Researcher: The target is a DUF59 domain-containing protein from Arcobacter arenosus: MKKLDLESLQNDVLQQLKLINDIELPLNIYDLGLIHNTKVEISKESEVNVEITITQIDSRQNNQFYFLDEIKKQLKKIESIDEAKVNFVIGPKWDSSMMTPRGLEKLTNVNSL

The starting design is a 78-residue minibinder: NNPKKKVTLSWADDEKHREQRAEVRAVFEKLIKRLKKKFKGEEERKEIKKLMDAFYSGDSEEFLRALKKIIKLLIAEQ

Predicted starting complex, target first:
Amino acid sequence: MKKLDLESLQNDVLQQLKLINDIELPLNIYDLGLIHNTKVEISKESEVNVEITITQIDSRQNNQFYFLDEIKKQLKKIESIDEAKVNFVIGPKWDSSMMTPRGLEKLTNVNSL
Amino acid sequence: NNPKKKVTLSWADDEKHREQRAEVRAVFEKLIKRLKKKFKGEEERKEIKKLMDAFYSGDSEEFLRALKKIIKLLIAEQ
């Protein structure tokens, strides 16, 4: 039957986060560098808890409901997760070097969209 | 008898991206080249300069604002 592998679960979580697009930019939140941390835990009673920490950019106030809803929706597709929490932090300050090279490369190919 | 141990794995996005910093700079400079080829107007060039300055200074809010304006220009030029 299904055995919990923390590395596999964390990879599944990261793949789901890559499906969440930013409201304003044509980039997903992983490529934009908004994900400060992901944490997967297996409790002593085999409960699977996931905690996502998202960096908040000051100029984009009030996007928290969107990200909370989208993250919970995507993580719900992973049936092994018992509970998911989302934390929003202001620091350390986001900067453009936190974007993935692949995300930036997608921007260089935006010819029309 | 023994309570089962708690097992935790954590991943931090900023640690991985720090290792790729040189690649990020190279891709950004390629983006700037393409923008300068595409946009010749005075106002457009000012926005490109703002984007460049914000990237190298680490001014996150100015970078994001300039980037959003440039993306709107790219979409509108369709």

How does it sit?

Modeller: Its strand pairs with the target's, L9 opposite target V40 and W11 opposite target T38. Its first helix lies along target P101, L104 and T108, its second touches target S96, and its third runs from target W94 to P26. All structures and binding outcomes here are computed, not measured. Each design is compared with the baseline, the best so far.

Researcher: Claim: L9F/R21L and the starting design bind about equally. True or false?

Modeller: True, as predicted, so the baseline stays. The strand slips: F9 pairs with target T38 instead of V40 and leaves target L6, E7 and Q10 for L14. Position 21, in the first helix, only grazes target S97 either way.

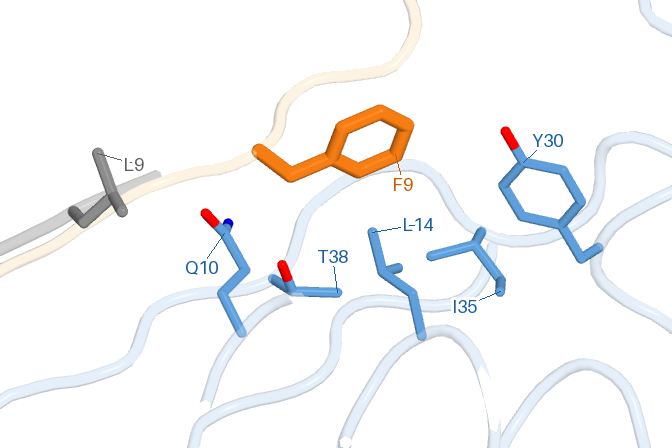
L9F near target Q10, L14 and T38, with the old binder overlaid on the new pose, the old side chain gray, the new orange and target residues blue. Here and below, any dashes link polar atoms that lie close in one sampled model; a bond that most other predictions lack is treated as absent in the text.

Researcher: Would R34V/I75R bind less well than the baseline?

Modeller: No, it is predicted to bind better, and becomes the baseline. In the first helix, V34 still rests on target T108, without arginine's hydrogen bond. In the third, R75 brushes target P26, where isoleucine had no lasting contact. Binder L31 also gains target L107. Better nonpolar packing may help, but neither replacement can be credited alone.

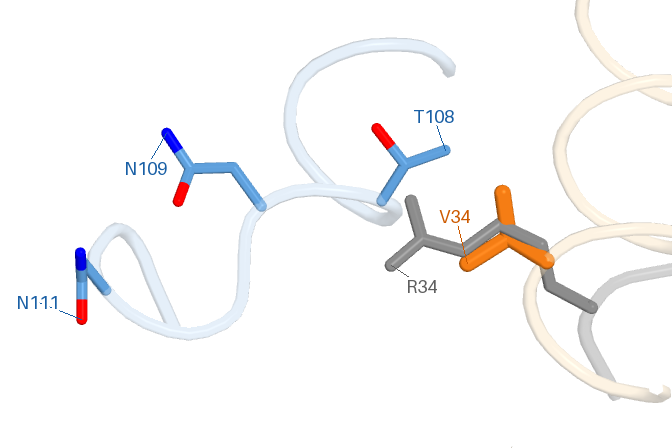
R34V beside target T108, N109 and N111.

Researcher: Is K5Y/V27F/S60F worth synthesizing for tighter binding?

Modeller: No, predicted binding is far worse. Loop residue Y5 reaches target L6, and F27 in the first helix adds target P101. In the third, F60 meets target L34 and I57 but loses serine's hydrogen bond to the target W94 backbone. The binder moves and L9 loses its strand pairing, perhaps because the rings need too much room.

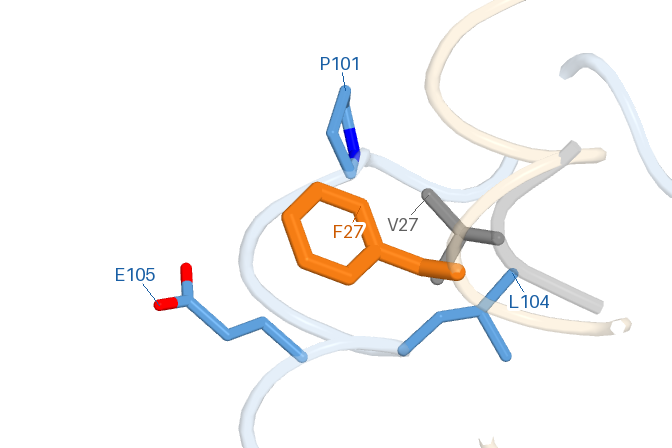
V27F beside target P101, L104 and E105.

Researcher: What is your best estimate: does A12G/V24M strengthen, weaken or preserve binding?

Modeller: It weakens it, by this prediction. Loop position 12 stays at the fringe of target H36 and N37. In the first helix, M24 keeps valine's contacts with target P101 and L104 and adds M99 and T100. Those gains don't explain the drop, though both new residues are more flexible and may cost more to hold still.

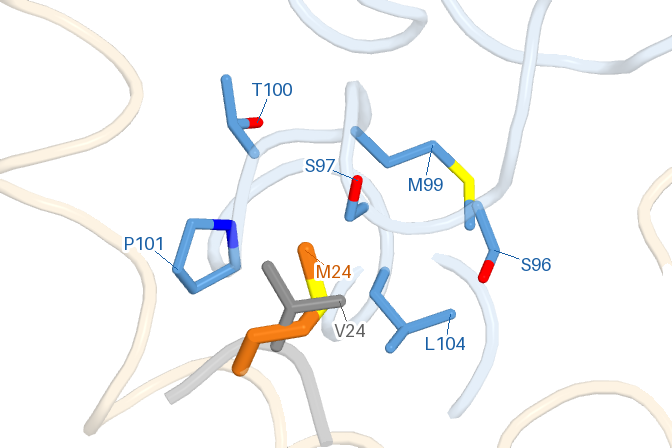
V24M among target M99, T100, P101 and L104.

Researcher: Does V7N/F55H improve affinity?

Modeller: Yes, predicted affinity improves, and this becomes the baseline. Loop residue 7 leaves target L6 and pairs its backbone with target I42. In the second helix, H55 keeps a ring against target S96 and adds a hydrogen bond that phenylalanine's side chain cannot make. Either the longer pairing or the polar match could be responsible.

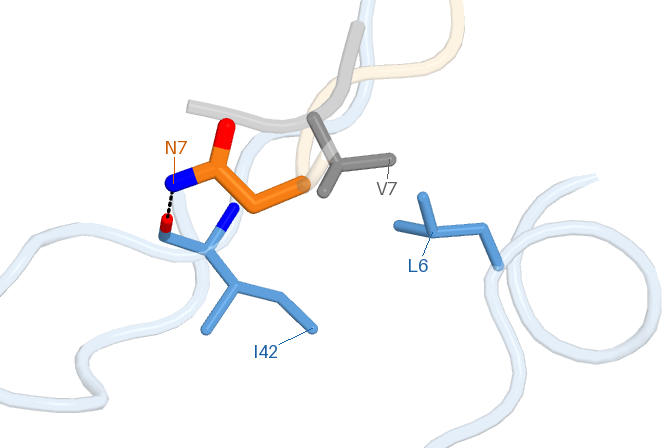
V7N near target L6 and I42.

Researcher: Does L9I/E61K/I71Y do anything to binding at all?

Modeller: Yes, it greatly weakens modelled binding. The strand slips, pairing I9 with target T38. In the third helix, K61 loses glutamate's hydrogen bonds to target D58 and S59, although a positive charge near D58 might look attractive. Y71 spreads from target P26 onto L25, L107 and L113. The three effects cannot be separated.

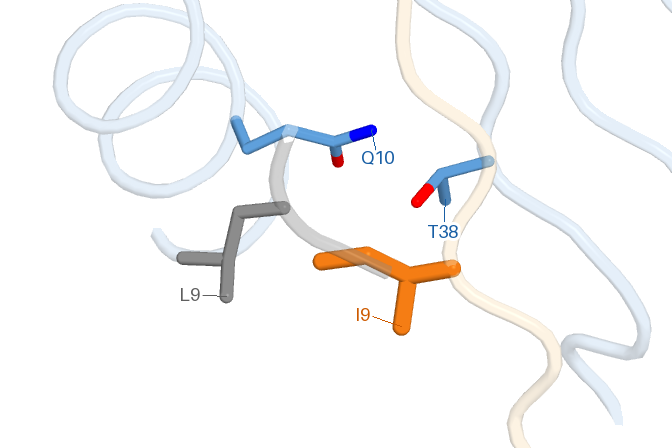
L9I near target Q10 and T38, with the old binder overlaid on the new pose.

Researcher: Claim: L64R/K68G binds about as well as the baseline. True or false?

Modeller: False; it is predicted to bind far worse. Both sit in the third helix. G68 loses lysine's salt bridge to target E24, while R64 forms its own and still touches target I57 and W94. The binder shifts, so the new bridge seems a poor substitute, and glycine may also loosen the helix.

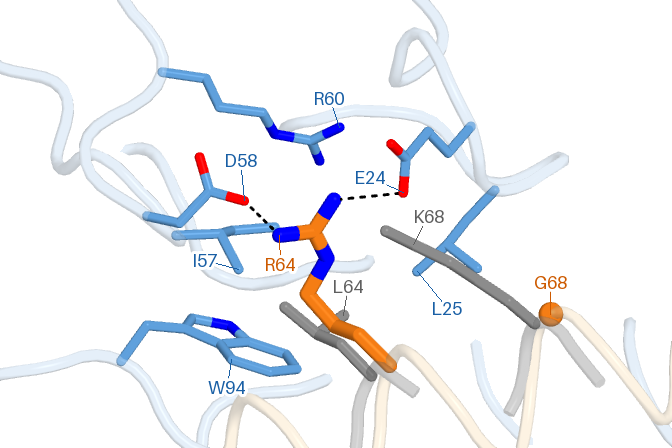
L64R/K68G near target E24, I57 and W94.

Researcher: Would F63H/L64F bind less well than the baseline?

Modeller: Yes, less well in the prediction. In the third helix, H63 hydrogen-bonds to target S96 but gives up phenylalanine's contact with target M99. The larger F64 adds target L25 and R60. The binder moves and N7 separates from target I42. The new bonds may not repay the lost nonpolar fit.

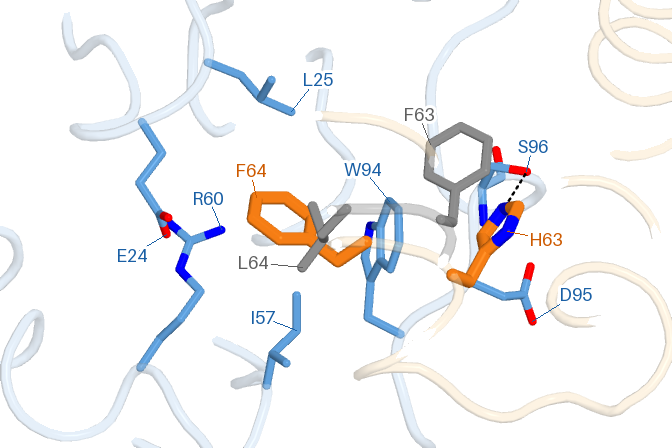
F63H/L64F near target L25, I57, R60, W94 and S96.

Researcher: If I want tighter binding, is L9F/L31R worth making?

Modeller: No, it is expected to bind worse. F9 again slips to target T38. In the first helix, R31 leaves target L107 and hydrogen-bonds to T108. Since L9F was tolerated earlier, I suspect the lost leucine contact at 31, though that design had a different baseline and partner replacement.

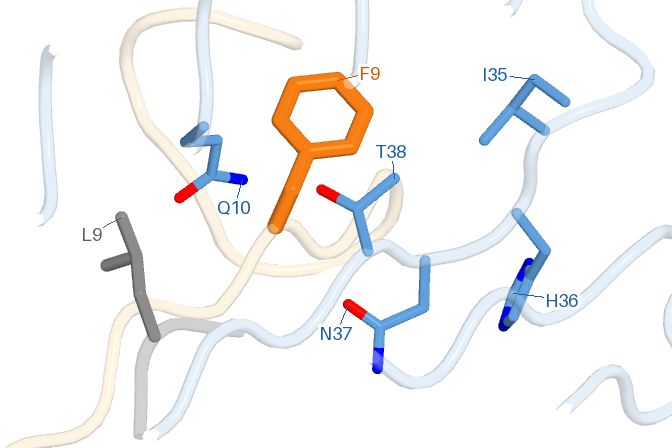
L9F near target Q10, N37 and T38, with the old binder overlaid on the new pose.

Researcher: By your estimate, does S60K/F63L strengthen, weaken or preserve binding?

Modeller: It weakens predicted binding severely. In the baseline, S60 hydrogen-bonds to the target W94 backbone, and F63 lies against target W94, S96 and M99. The variant cannot be placed reliably, so there are no trustworthy new contacts to explain the loss.

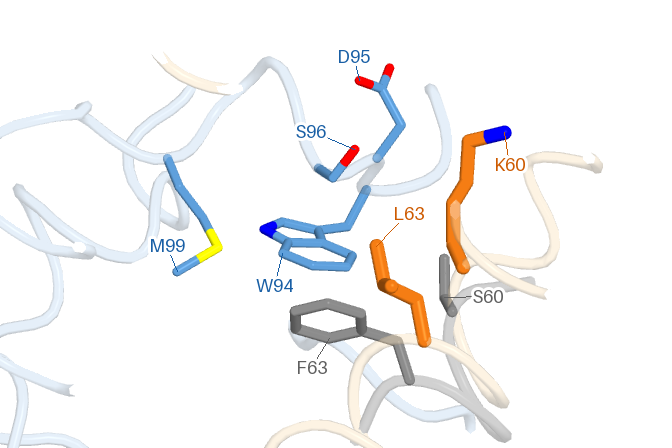
S60K/F63L with target W94, S96 and M99.

Researcher: Can you tell me whether K16Y/I71W improves affinity?

Modeller: It doesn't; computed affinity drops. In the first helix, Y16 hydrogen-bonds to target Y30, which lysine only skimmed. W71 extends beyond target P26 to L25 and L113, but binder S10 loses its hold on the target strand. With I71Y, this suggests that large rings suit position 71 poorly, though neither appears alone.

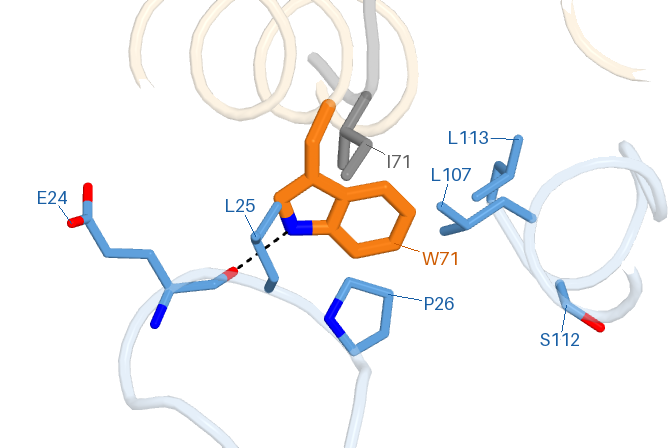
I71W near target E24, L25, P26 and L113.

Researcher: Does K16R/Q78K affect binding at all?

Modeller: Not really; the prediction is neutral and the baseline stays. R16 remains marginal near target Y30. At the binder's end, K78 hydrogen-bonds to the target backbone at N111 instead of V110, plausibly an even trade.

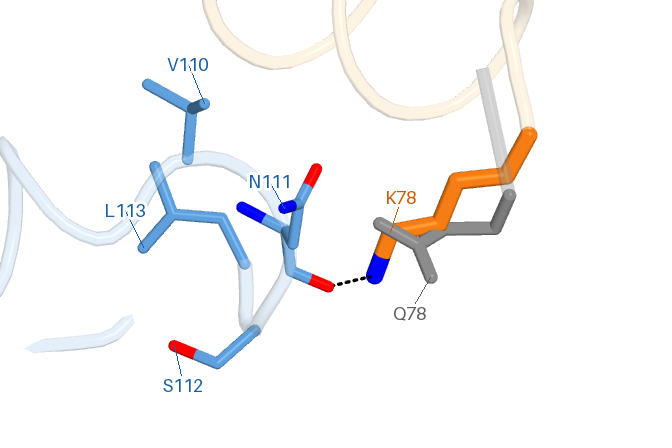
Q78K beside target V110 and N111.

Researcher: Claim: K6E/F28I/Q78W and the baseline bind about equally. True or false?

Modeller: False; modelled binding is worse. Loop residue 6, previously peripheral, forms a salt bridge with target K39 but sits near the like charge of target E41, and the strand slips. I28 in the first helix keeps target L104, while W78 loses the bond to target V110. No single cause stands out.

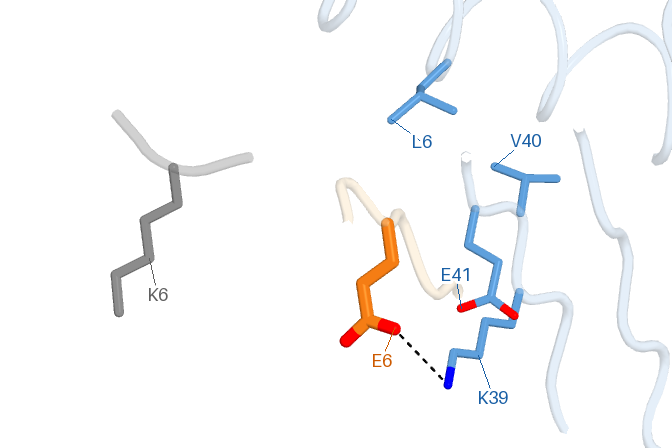
K6E near target K39 and E41, with the old binder overlaid on the new pose.

Researcher: Would S10V/L74Y bind less well than the baseline?

Modeller: No, about as well by prediction, so it isn't carried forward. On the strand, V10 loses serine's hydrogen bonds to target N37 and T38. In the third helix, Y74 covers target V110 and L113 as leucine did. Serine's bonds may be dispensable, or their loss offset elsewhere.

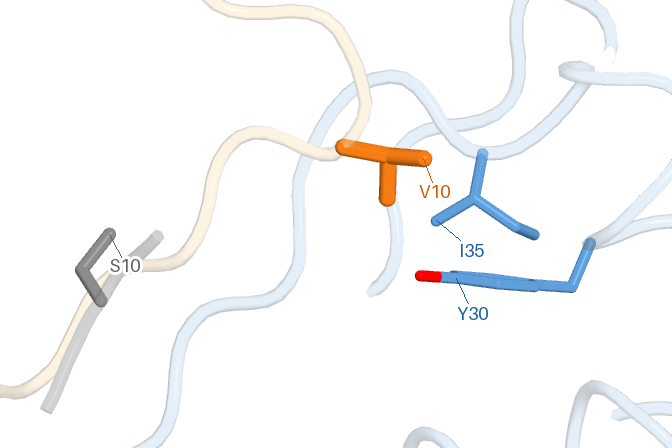
S10V with target Y30 and I35, the old binder overlaid on the new pose.

Researcher: Is E23Y/F63Y/K68Y worth synthesizing to tighten binding?

Modeller: No, it is expected to bind far worse. Y23 in the first helix keeps target P101, but Y63 loses target M99, and Y68 touches target E24 without a salt bridge. The binder shifts too. This echoes the earlier designs that changed F63 or K68, suggesting that the nonpolar ring and the positive charge matter.

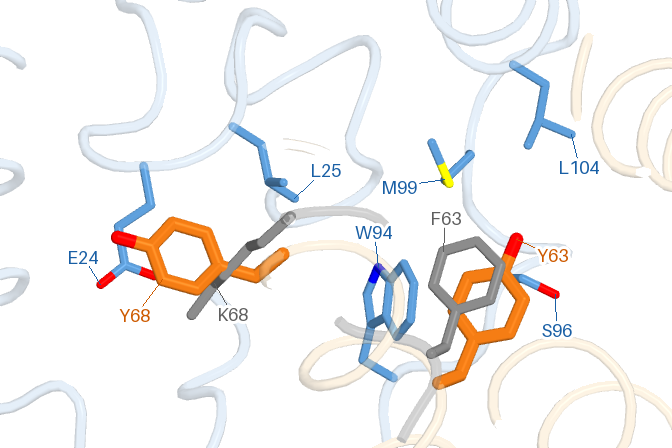
F63Y/K68Y near target E24, W94, S96 and M99.

Researcher: Would you estimate that V24S/I71V/Q78L strengthens, weakens or preserves binding?

Modeller: It preserves it, as modelled, and the baseline stands. S24 trades packing against target P101 and L104 for a hydrogen bond to the target M99 backbone. V71 still meets target P26, and L78 leans on target V110 instead of bonding to it. Small side chains appear tolerable at 24 and 71.

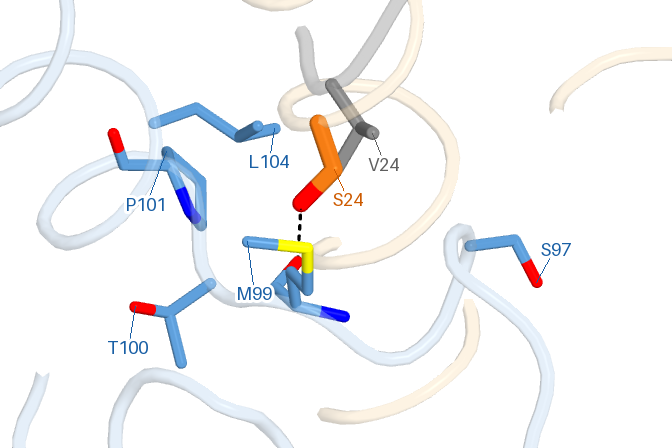
V24S near target M99, P101 and L104.

Researcher: Does affinity improve with P3F/V27A/L35Y?

Modeller: Yes, predicted affinity improves, making this the baseline. Loop position 3 has no stable contact before or after. A27 sits against target P101 and L104, where valine met L104 and E105. Further along the first helix, Y35 reaches target L107 and V110, which leucine did not, and hydrogen-bonds to the L107 backbone. That reach and a closer fit at 27 may both contribute.

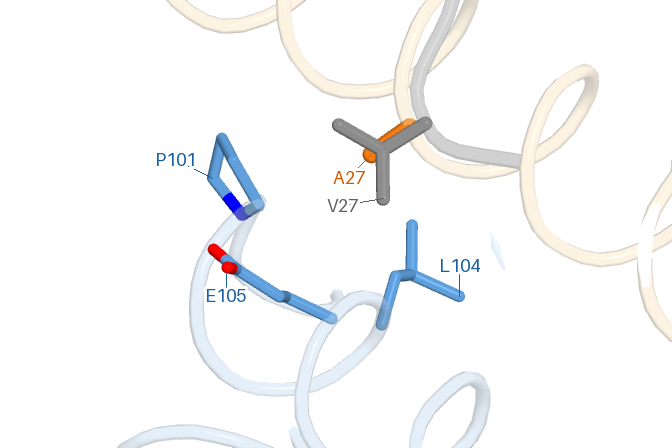
V27A beside target P101, L104 and E105.

Researcher: Does L9W/R75F do anything to binding?

Modeller: Not really; it is predicted to be neutral and isn't kept. W9 slips to pair with target T38, its broad ring covering target L14, Y30 and I35. F75 exchanges a hydrogen bond to the target L113 backbone for contact with V110 and N111. Gains and losses apparently balance.

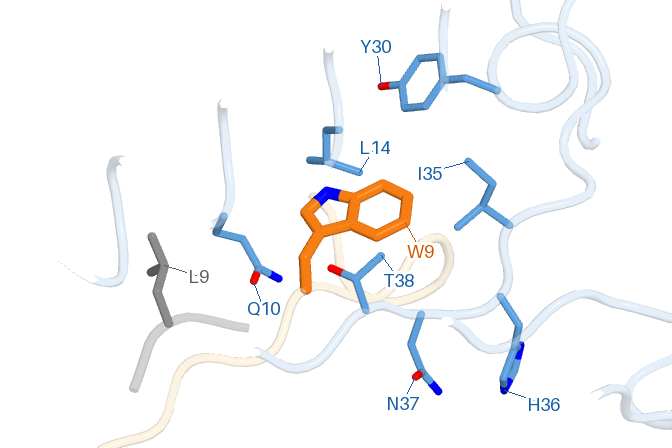
L9W among target L14, Y30, I35 and T38, with the old binder overlaid on the new pose.

Researcher: Which design is best overall?

Modeller: The one carrying P3F/V7N/V27A/R34V/L35Y/F55H/I75R. It is predicted to bind far better than the start, with a confidently modelled interface. Its sequence is: NNFKKKNTLSWADDEKHREQRAEVRAAFEKLIKVYKKKFKGEEERKEIKKLMDAHYSGDSEEFLRALKKIIKLLRAEQ

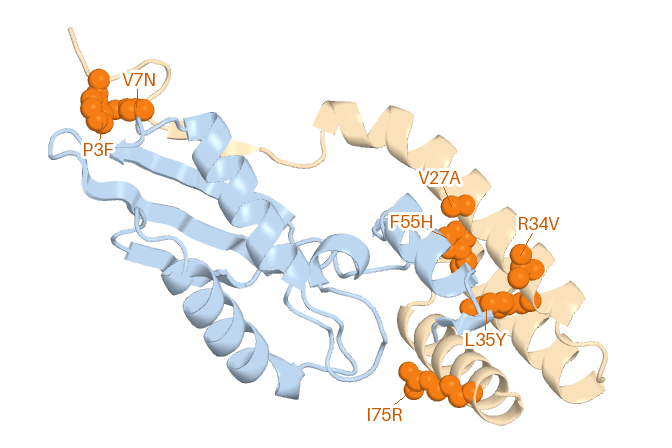
The final complex, with the target pale blue, the binder pale orange and side chains that differ from the start as orange spheres.

Researcher: What does this target want from a binder?

Modeller: The predictions favor backbone pairing from binder N7, L9 and W11 to target I42, V40 and T38. Leucine at 9 goes with that alignment: every design replacing it slips, sometimes at no predicted cost.

Along the first helix, they favor small residues at 24 and 27 facing target P101 and L104, nonpolar ones at 31 and 34, and tyrosine at 35 reaching target L107. In the second, histidine at 55 offers target S96 a polar partner. In the third, they favor a small S60 and nonpolar F63 and L64 around target W94, E61 hydrogen-bonding to target S59, a positive K68 against target E24, and isoleucine or valine at 71.

They argue against added bulk at 24, 27, 60 or 71, arginine at 31 or 64, and losing F63 or K68. These preferences are inferred from grouped replacements, and extra contacts often accompany weaker predicted binding when the strand loses its hold.